# Refining a nanobody against RaiA, mutation by mutation

A phenylalanine on a strand of RaiA, a ribosome-associated translation inhibitor from Bacteroidota, offers a binder both an aromatic ring to lean on and a backbone to pair with. Neighboring strands and a helical face complete the site.

Target sequence: MVIDFQSTNFKADRKLLDFISSKLAKLDHFHDRIVNATVYMKVDHVPDKNNKTLEIKINVADTQLFVTEHDRTFEAATDNALMALKNQLVKYKNRQVSS

Starting nanobody: QVQLVESGGGLVQAGGSLRLSCAASGRTSSIKRVGWFRQAQGKEREFVATISIAFGNTYYTNSVKGRFTISRDDATNTVYLQMNSLKPEDTAIYYCAADLSRTGYLTGDPDDFDYWGQGTQVTVSS

All structures and binding effects described here are predicted by computation, and none has been measured. Residues are numbered sequentially along each chain, without an antibody numbering scheme.

That phenylalanine is target Phe66. The nanobody's CDR3 runs alongside it, with Arg102, Gly104 and Leu106 forming backbone hydrogen bonds to target Thr68, Phe66 and Gln64, respectively. CDR2 sets Phe55 against the strands around target Tyr40, while CDR1 touches target Phe66 and Thr68. Every mutation is made in the working design, meaning the best nanobody so far.

## 1. Arg102 to Lys and Thr103 to Val

The calculation favors this CDR3 pair. Lys102 keeps arginine's backbone bond to target Thr68 and its salt bridge to target Glu69, and also rests against Thr68. Val103 retains threonine's contacts with target Val67 and Gln88 and adds Ala84 and Leu85 on the target helix.

Replacing a hydroxyl with a methyl plausibly suits this nonpolar patch, although neither mutation is tested alone. Both enter the working design.

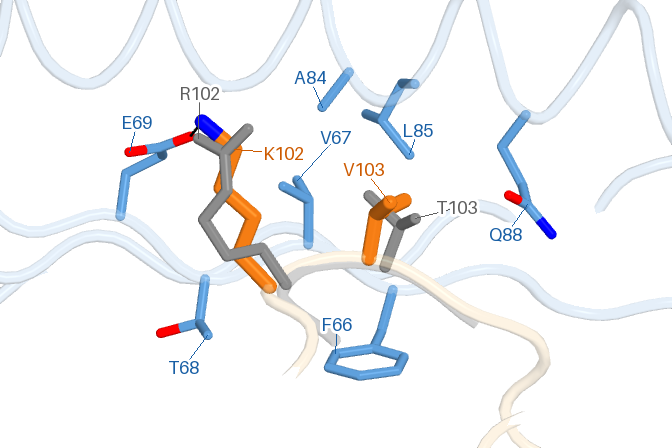
Arg102 to Lys and Thr103 to Val, with old side chains in gray, new ones in orange, and target residues including Val67, Glu69 and Ala84 in blue. Throughout, dashed lines are the polar contacts of just the one model drawn; the discussion ignores those that don't recur across predictions.

## 2. Lys32 to His

Histidine at this CDR1 position is disfavored. Lysine lies against target Thr68, which histidine only grazes, perhaps because its ring lacks the reach of a flexible chain. Lys32 stays.

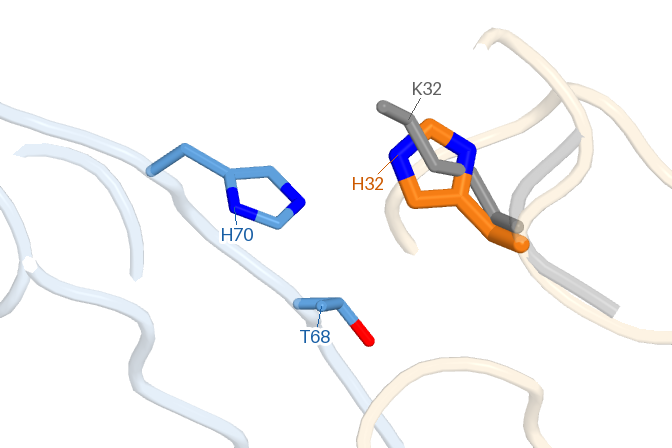
Lys32 to His beside target Thr68 and His70.

## 3. Phe55 to Asn and Val103 to Ile

This design is strongly disfavored and is dropped. It yields no reliable binding pose, so there are no new contacts to read. In the working design, binder Phe55 spreads across target Tyr40 to Lys42 and Thr53 to Glu55, a surface that a small, polar asparagine would struggle to cover. Isoleucine might also crowd the target helix.

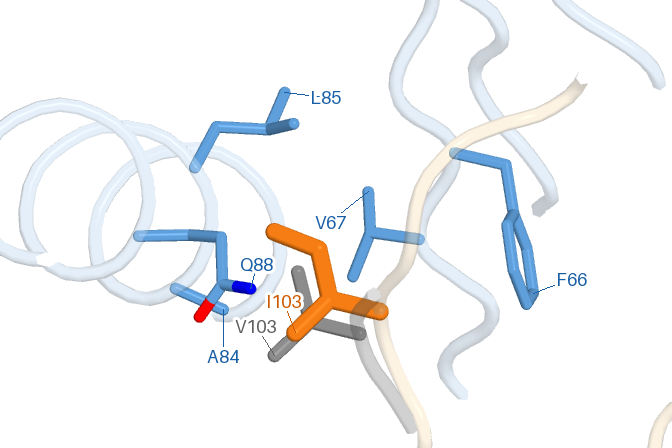
Val103 to Ile near target Val67, Ala84, Leu85 and Gln88.

## 4. Ser101 to Asn and Gly104 to His

The calculation comes out heavily against these CDR3 mutations. Asn101 loses serine's faint touch on target Phe66, while His104 keeps the backbone bond to that residue and adds packing against it. However, binder Lys32 and Arg33 lose their packing, and binder Ser52 loses its hydrogen bond to target Glu55. A side chain in place of glycine may push the other loops away. Neither mutation is kept.

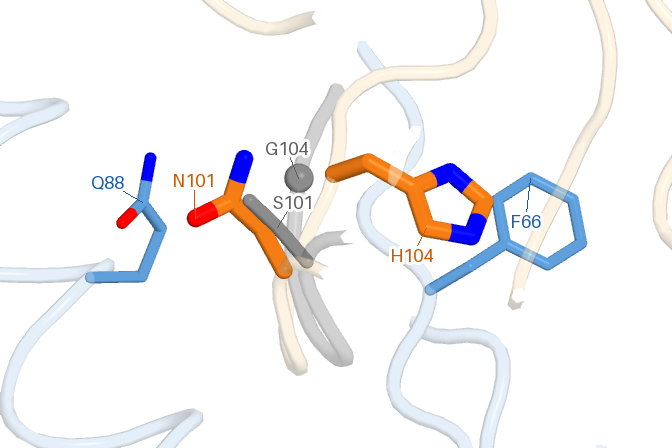
Gly104 to His and Ser101 to Asn, with target Phe66 and Gln88.

## 5. Leu106 to His

This CDR3 mutation is disfavored, so leucine remains. His106 preserves the backbone bond to target Gln64 but trades contact with target Lys57 for Phe66, and other CDR1 and CDR3 contacts shift. A flat, polar ring may fit here less well than a branched aliphatic chain.

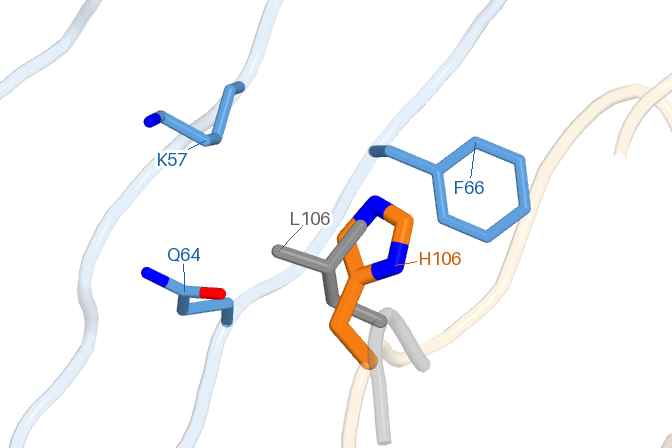
Leu106 to His among target Lys57, Gln64 and Phe66.

## 6. Ala54 to Tyr and Tyr105 to Ile

Together, these are strongly disfavored and are discarded. In CDR2, Tyr54 keeps the backbone hydrogen bond to target Lys42 and adds packing with target Lys42, Thr53 and His70. In CDR3, Ile105 still meets target Leu65 but no longer reaches Arg95. The bond from binder Ser52 to target Glu55 also disappears, suggesting that the added bulk may displace CDR2, though either mutation could be responsible.

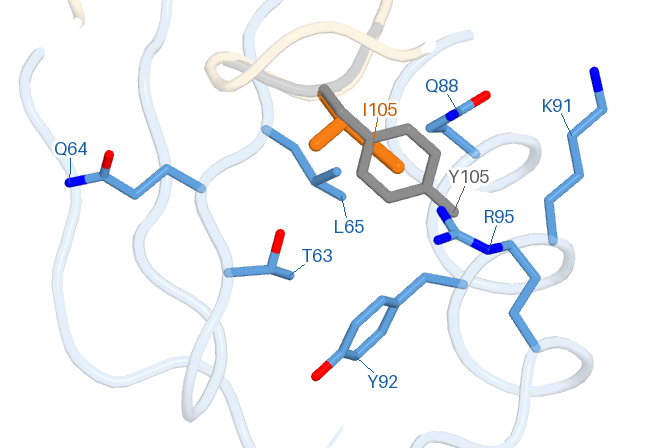
Tyr105 to Ile near target Leu65, Tyr92 and Arg95.

## 7. Phe55 to Arg

Arginine is sharply disfavored, and the calculation cannot place the nanobody with confidence. This time the change at binder position 55 stands alone. Together with design 3, it suggests that the hydrophobic ring anchors CDR2 in a way polar side chains cannot. Phe55 is retained.

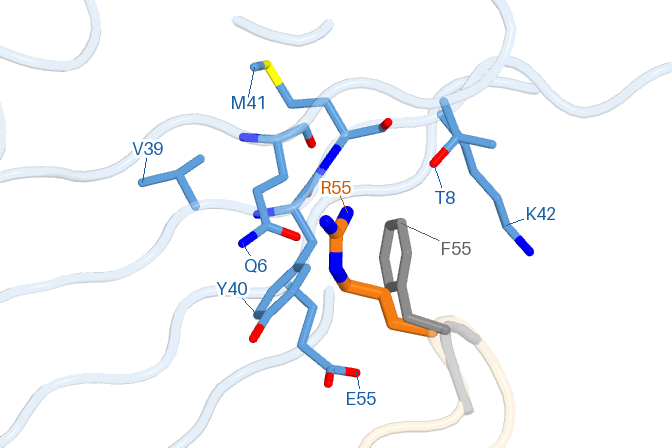
Phe55 to Arg, with the variant laid onto the earlier design's pose, near target Tyr40, Met41, Lys42 and Glu55.

## 8. Thr107 to Gln

This mutation is favored and joins the working design. Neither residue makes a lasting contact with the target from this CDR3 position, but nearby binder Tyr105 gains packing against target Tyr92. An indirect effect on loop shape is possible, though the contacts do not establish the cause.

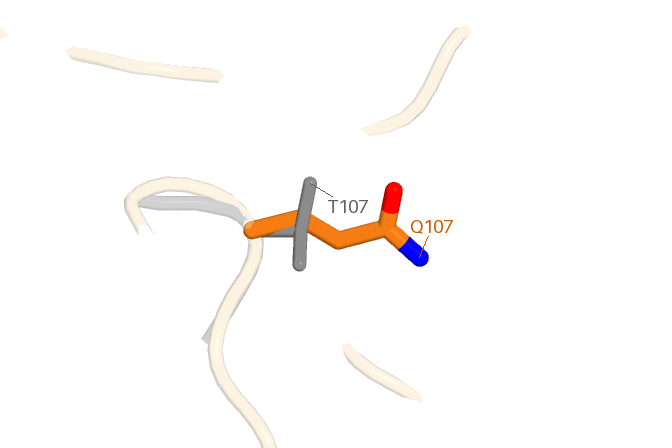
Thr107 to Gln, with no target residue close enough to be drawn.

## 9. Ala54 to Asn and Lys102 to Trp

The calculation strongly disfavors this combination, and it is set aside. Asn54 adds contact with target Thr53 and a hydrogen bond to target Thr68. Trp102 keeps the backbone pairing and reaches target His70, but cannot form lysine's salt bridge to target Glu69. The lost charge is a likely cost, and enlarging binder position 54 may be another.

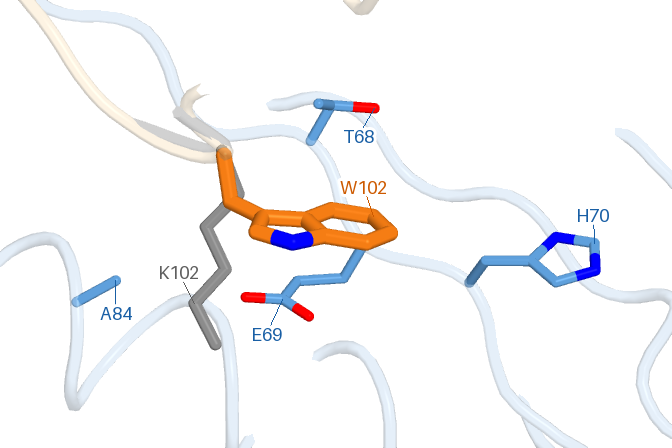
Lys102 to Trp beside target Thr68, Glu69 and His70.

## 10. Arg33 to Phe and Asn57 to Gln

These mutations are disfavored by a wide margin. In CDR1, Phe33 keeps contact with target Phe66 and adds Val67. In CDR2, Gln57 hydrogen bonds to target Tyr40, whereas asparagine bonds to target Glu55. Meanwhile, binder Lys102 loses both its backbone bond and its salt bridge, which probably outweighs the contacts gained. The working design stands.

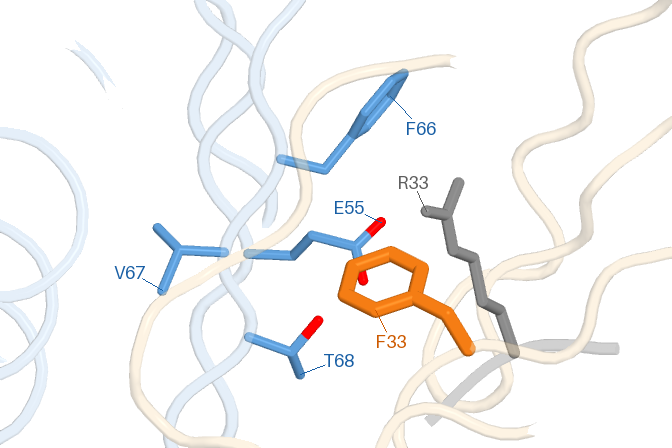
Arg33 to Phe near target Glu55, Phe66, Val67 and Thr68.

## 11. Tyr59 to Thr and Leu106 to Phe

The pair is strongly disfavored and is not adopted. CDR2 position 59 only brushes target Gln64 with either side chain. Phe106 keeps leucine's contacts and adds target Phe66, but binder Lys32 parts from target Thr68, and binder Val103 from target Leu85. The larger ring may alter how the nanobody sits.

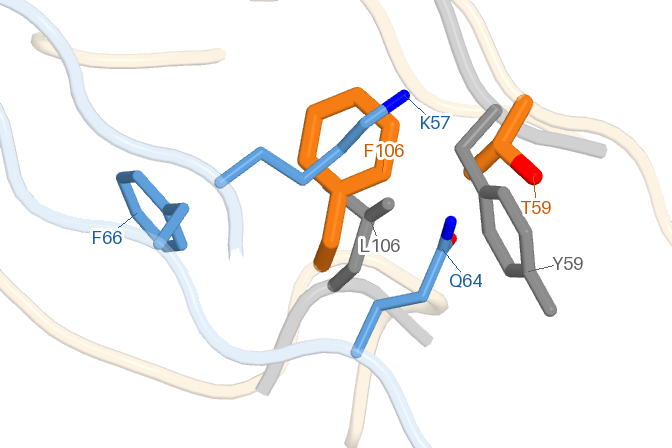
Leu106 to Phe and Tyr59 to Thr, with target Lys57, Gln64 and Phe66.

## 12. Leu106 to Phe and Asp112 to Asn

This design is also heavily disfavored and left behind. CDR3 position 112 has no stable target contact before or after. The modelled pose changes, with Phe106 giving up the backbone bond to target Gln64 and lying against target Thr63, Leu65, Gln88 and Tyr92. Suspicion falls on the phenylalanine, which design 11 shares.

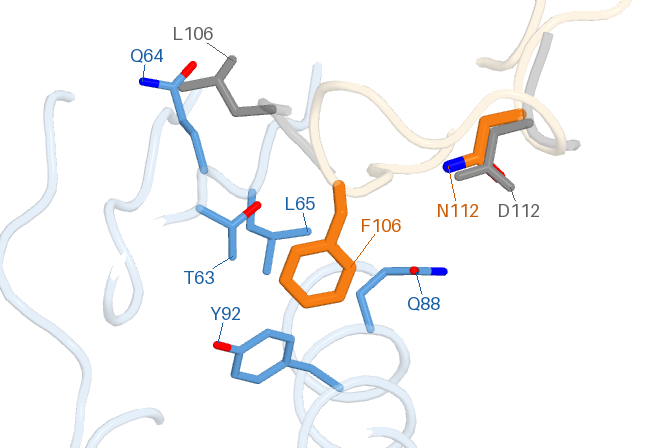
Leu106 to Phe and Asp112 to Asn, with the old binder laid onto the new pose, near target Thr63, Leu65, Gln88 and Tyr92.

## 13. Leu106 to Phe

On its own, phenylalanine is strongly disfavored. As in design 11, it gains target Phe66 while binder Lys32 and Val103 lose packing. This mutation is therefore enough to cause a large predicted penalty. Considering histidine too, the position appears ill suited to aromatic rings, and Leu106 stays.

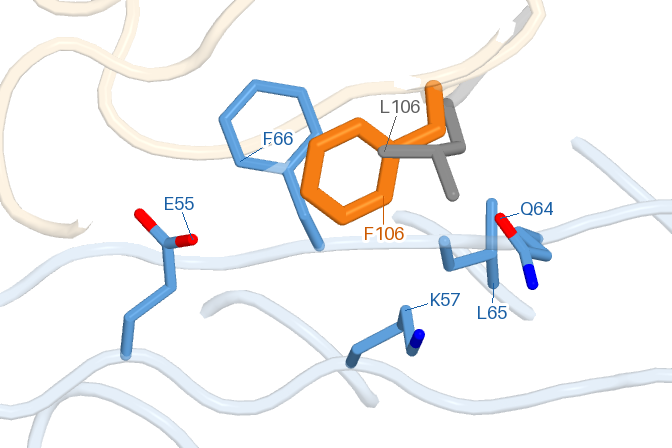
Leu106 to Phe among target Lys57, Gln64, Leu65 and Phe66.

## 14. Tyr105 to Met and Asp109 to Glu

The calculation is roughly indifferent to this CDR3 pair, so the working design is unchanged. Met105 holds on to target Leu65 and exchanges target Tyr92 and Arg95 for Thr63. Glu109 loses aspartate's marginal contact with target Arg95. A flexible hydrophobic chain seems able to stand in for tyrosine, at least in this pairing.

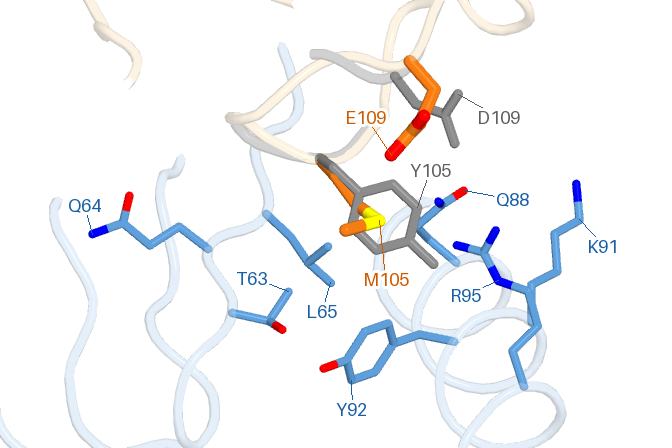
Tyr105 to Met and Asp109 to Glu near target Thr63, Leu65, Tyr92 and Arg95.

## 15. Ser52 to Thr and Asn57 to Leu

These CDR2 mutations are favored as a pair, and both are carried forward. Thr52 preserves serine's hydrogen bond to target Glu55 while adding packing against target Glu55 and Phe66. Leu57 gives up asparagine's hydrogen bond but lies against target Tyr40 and Glu55. The benefit plausibly comes from covering more of the strands with nonpolar groups while leaving the glutamate a polar partner.

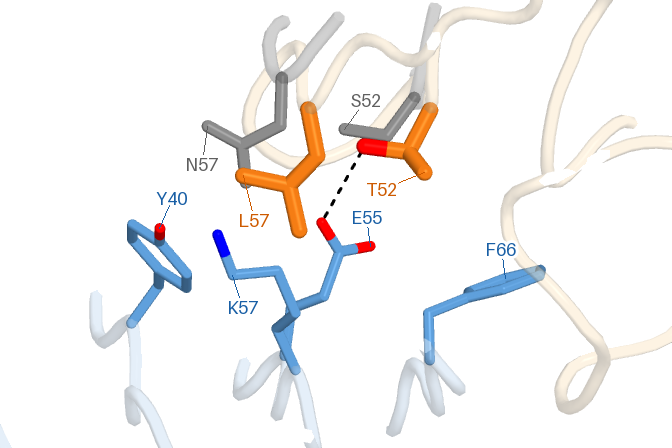
Asn57 to Leu and Ser52 to Thr beside target Tyr40, Glu55 and Phe66.

## 16. Ser101 to Arg

Arginine is neither clearly favored nor disfavored, and serine is kept. Both barely reach target Phe66 from CDR3, so the added charge apparently finds nothing useful to engage.

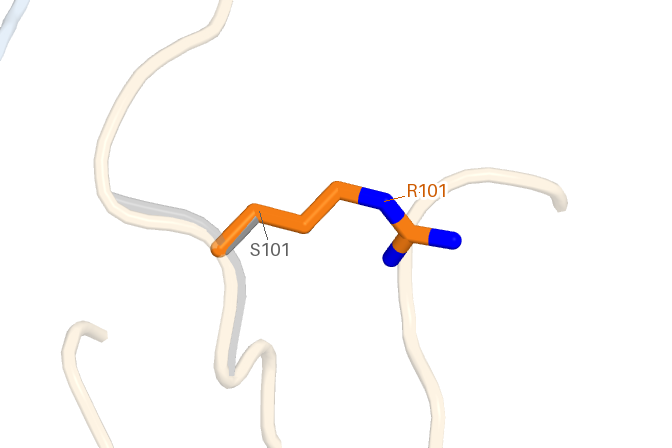
Ser101 to Arg, with no target residue near enough to be shown.

## 17. Arg33 to Leu and Gly104 to Leu

The calculation strongly disfavors the two leucines, and neither is kept. Both touch target Phe66, and the backbone bond from binder position 104 survives. Yet CDR2 loosens, as Phe55, Leu57 and Tyr59 lose contact with target Leu54, Glu55 and Gln64, respectively. As in design 4, filling the space beside glycine may displace neighboring loops, though both designs carry a second mutation.

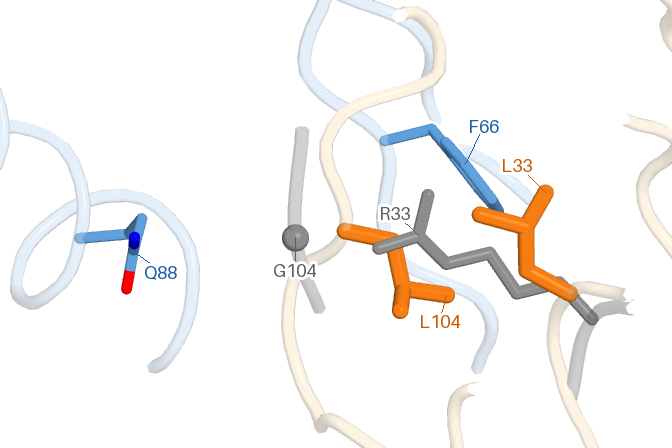
Gly104 to Leu and Arg33 to Leu, with target Phe66 and Gln88.

## The resulting nanobody

Design 15 is the best overall. It is strongly favored over the starting nanobody, and its interface is predicted with confidence. It carries Ser52 to Thr, Asn57 to Leu, Arg102 to Lys, Thr103 to Val and Thr107 to Gln.

Final sequence: QVQLVESGGGLVQAGGSLRLSCAASGRTSSIKRVGWFRQAQGKEREFVATITIAFGLTYYTNSVKGRFTISRDDATNTVYLQMNSLKPEDTAIYYCAADLSKVGYLQGDPDDFDYWGQGTQVTVSS

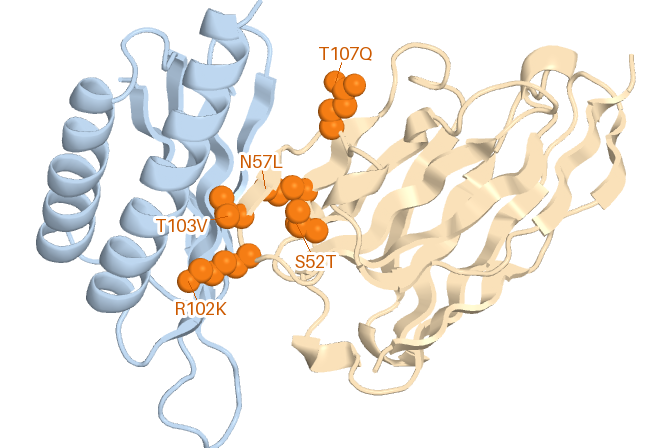
The whole final complex, with the target in pale blue, the binder in pale orange and the side chains that differ from the start as orange spheres.

## What RaiA wants from a binder

The predictions favor a CDR3 whose backbone pairs with target Gln64, Phe66 and Thr68. Along that loop, they prefer a positive lysine at 102 for target Glu69, a compact nonpolar valine at 103 facing the helix, glycine at 104 and leucine at 106. Binder position 105 covers target Leu65 with tyrosine or possibly methionine, and glutamine at 107 appears to help indirectly.

In CDR2, they favor Phe55 as the anchor, a small alanine at 54, and threonine at 52 paired with leucine at 57 to combine a hydrogen bond to target Glu55 with nonpolar packing. In CDR1, no tested design improves on keeping Lys32 and Arg33.

The clearest things to avoid are polar replacements for binder Phe55 and aromatic rings at 106. Paired mutations also caution against bulk at 54 or 104 and against losing the charge at 102. A larger side chain often gains a local contact while others slip elsewhere, so the predictions favor modest changes that keep CDR2 and CDR3 seated together.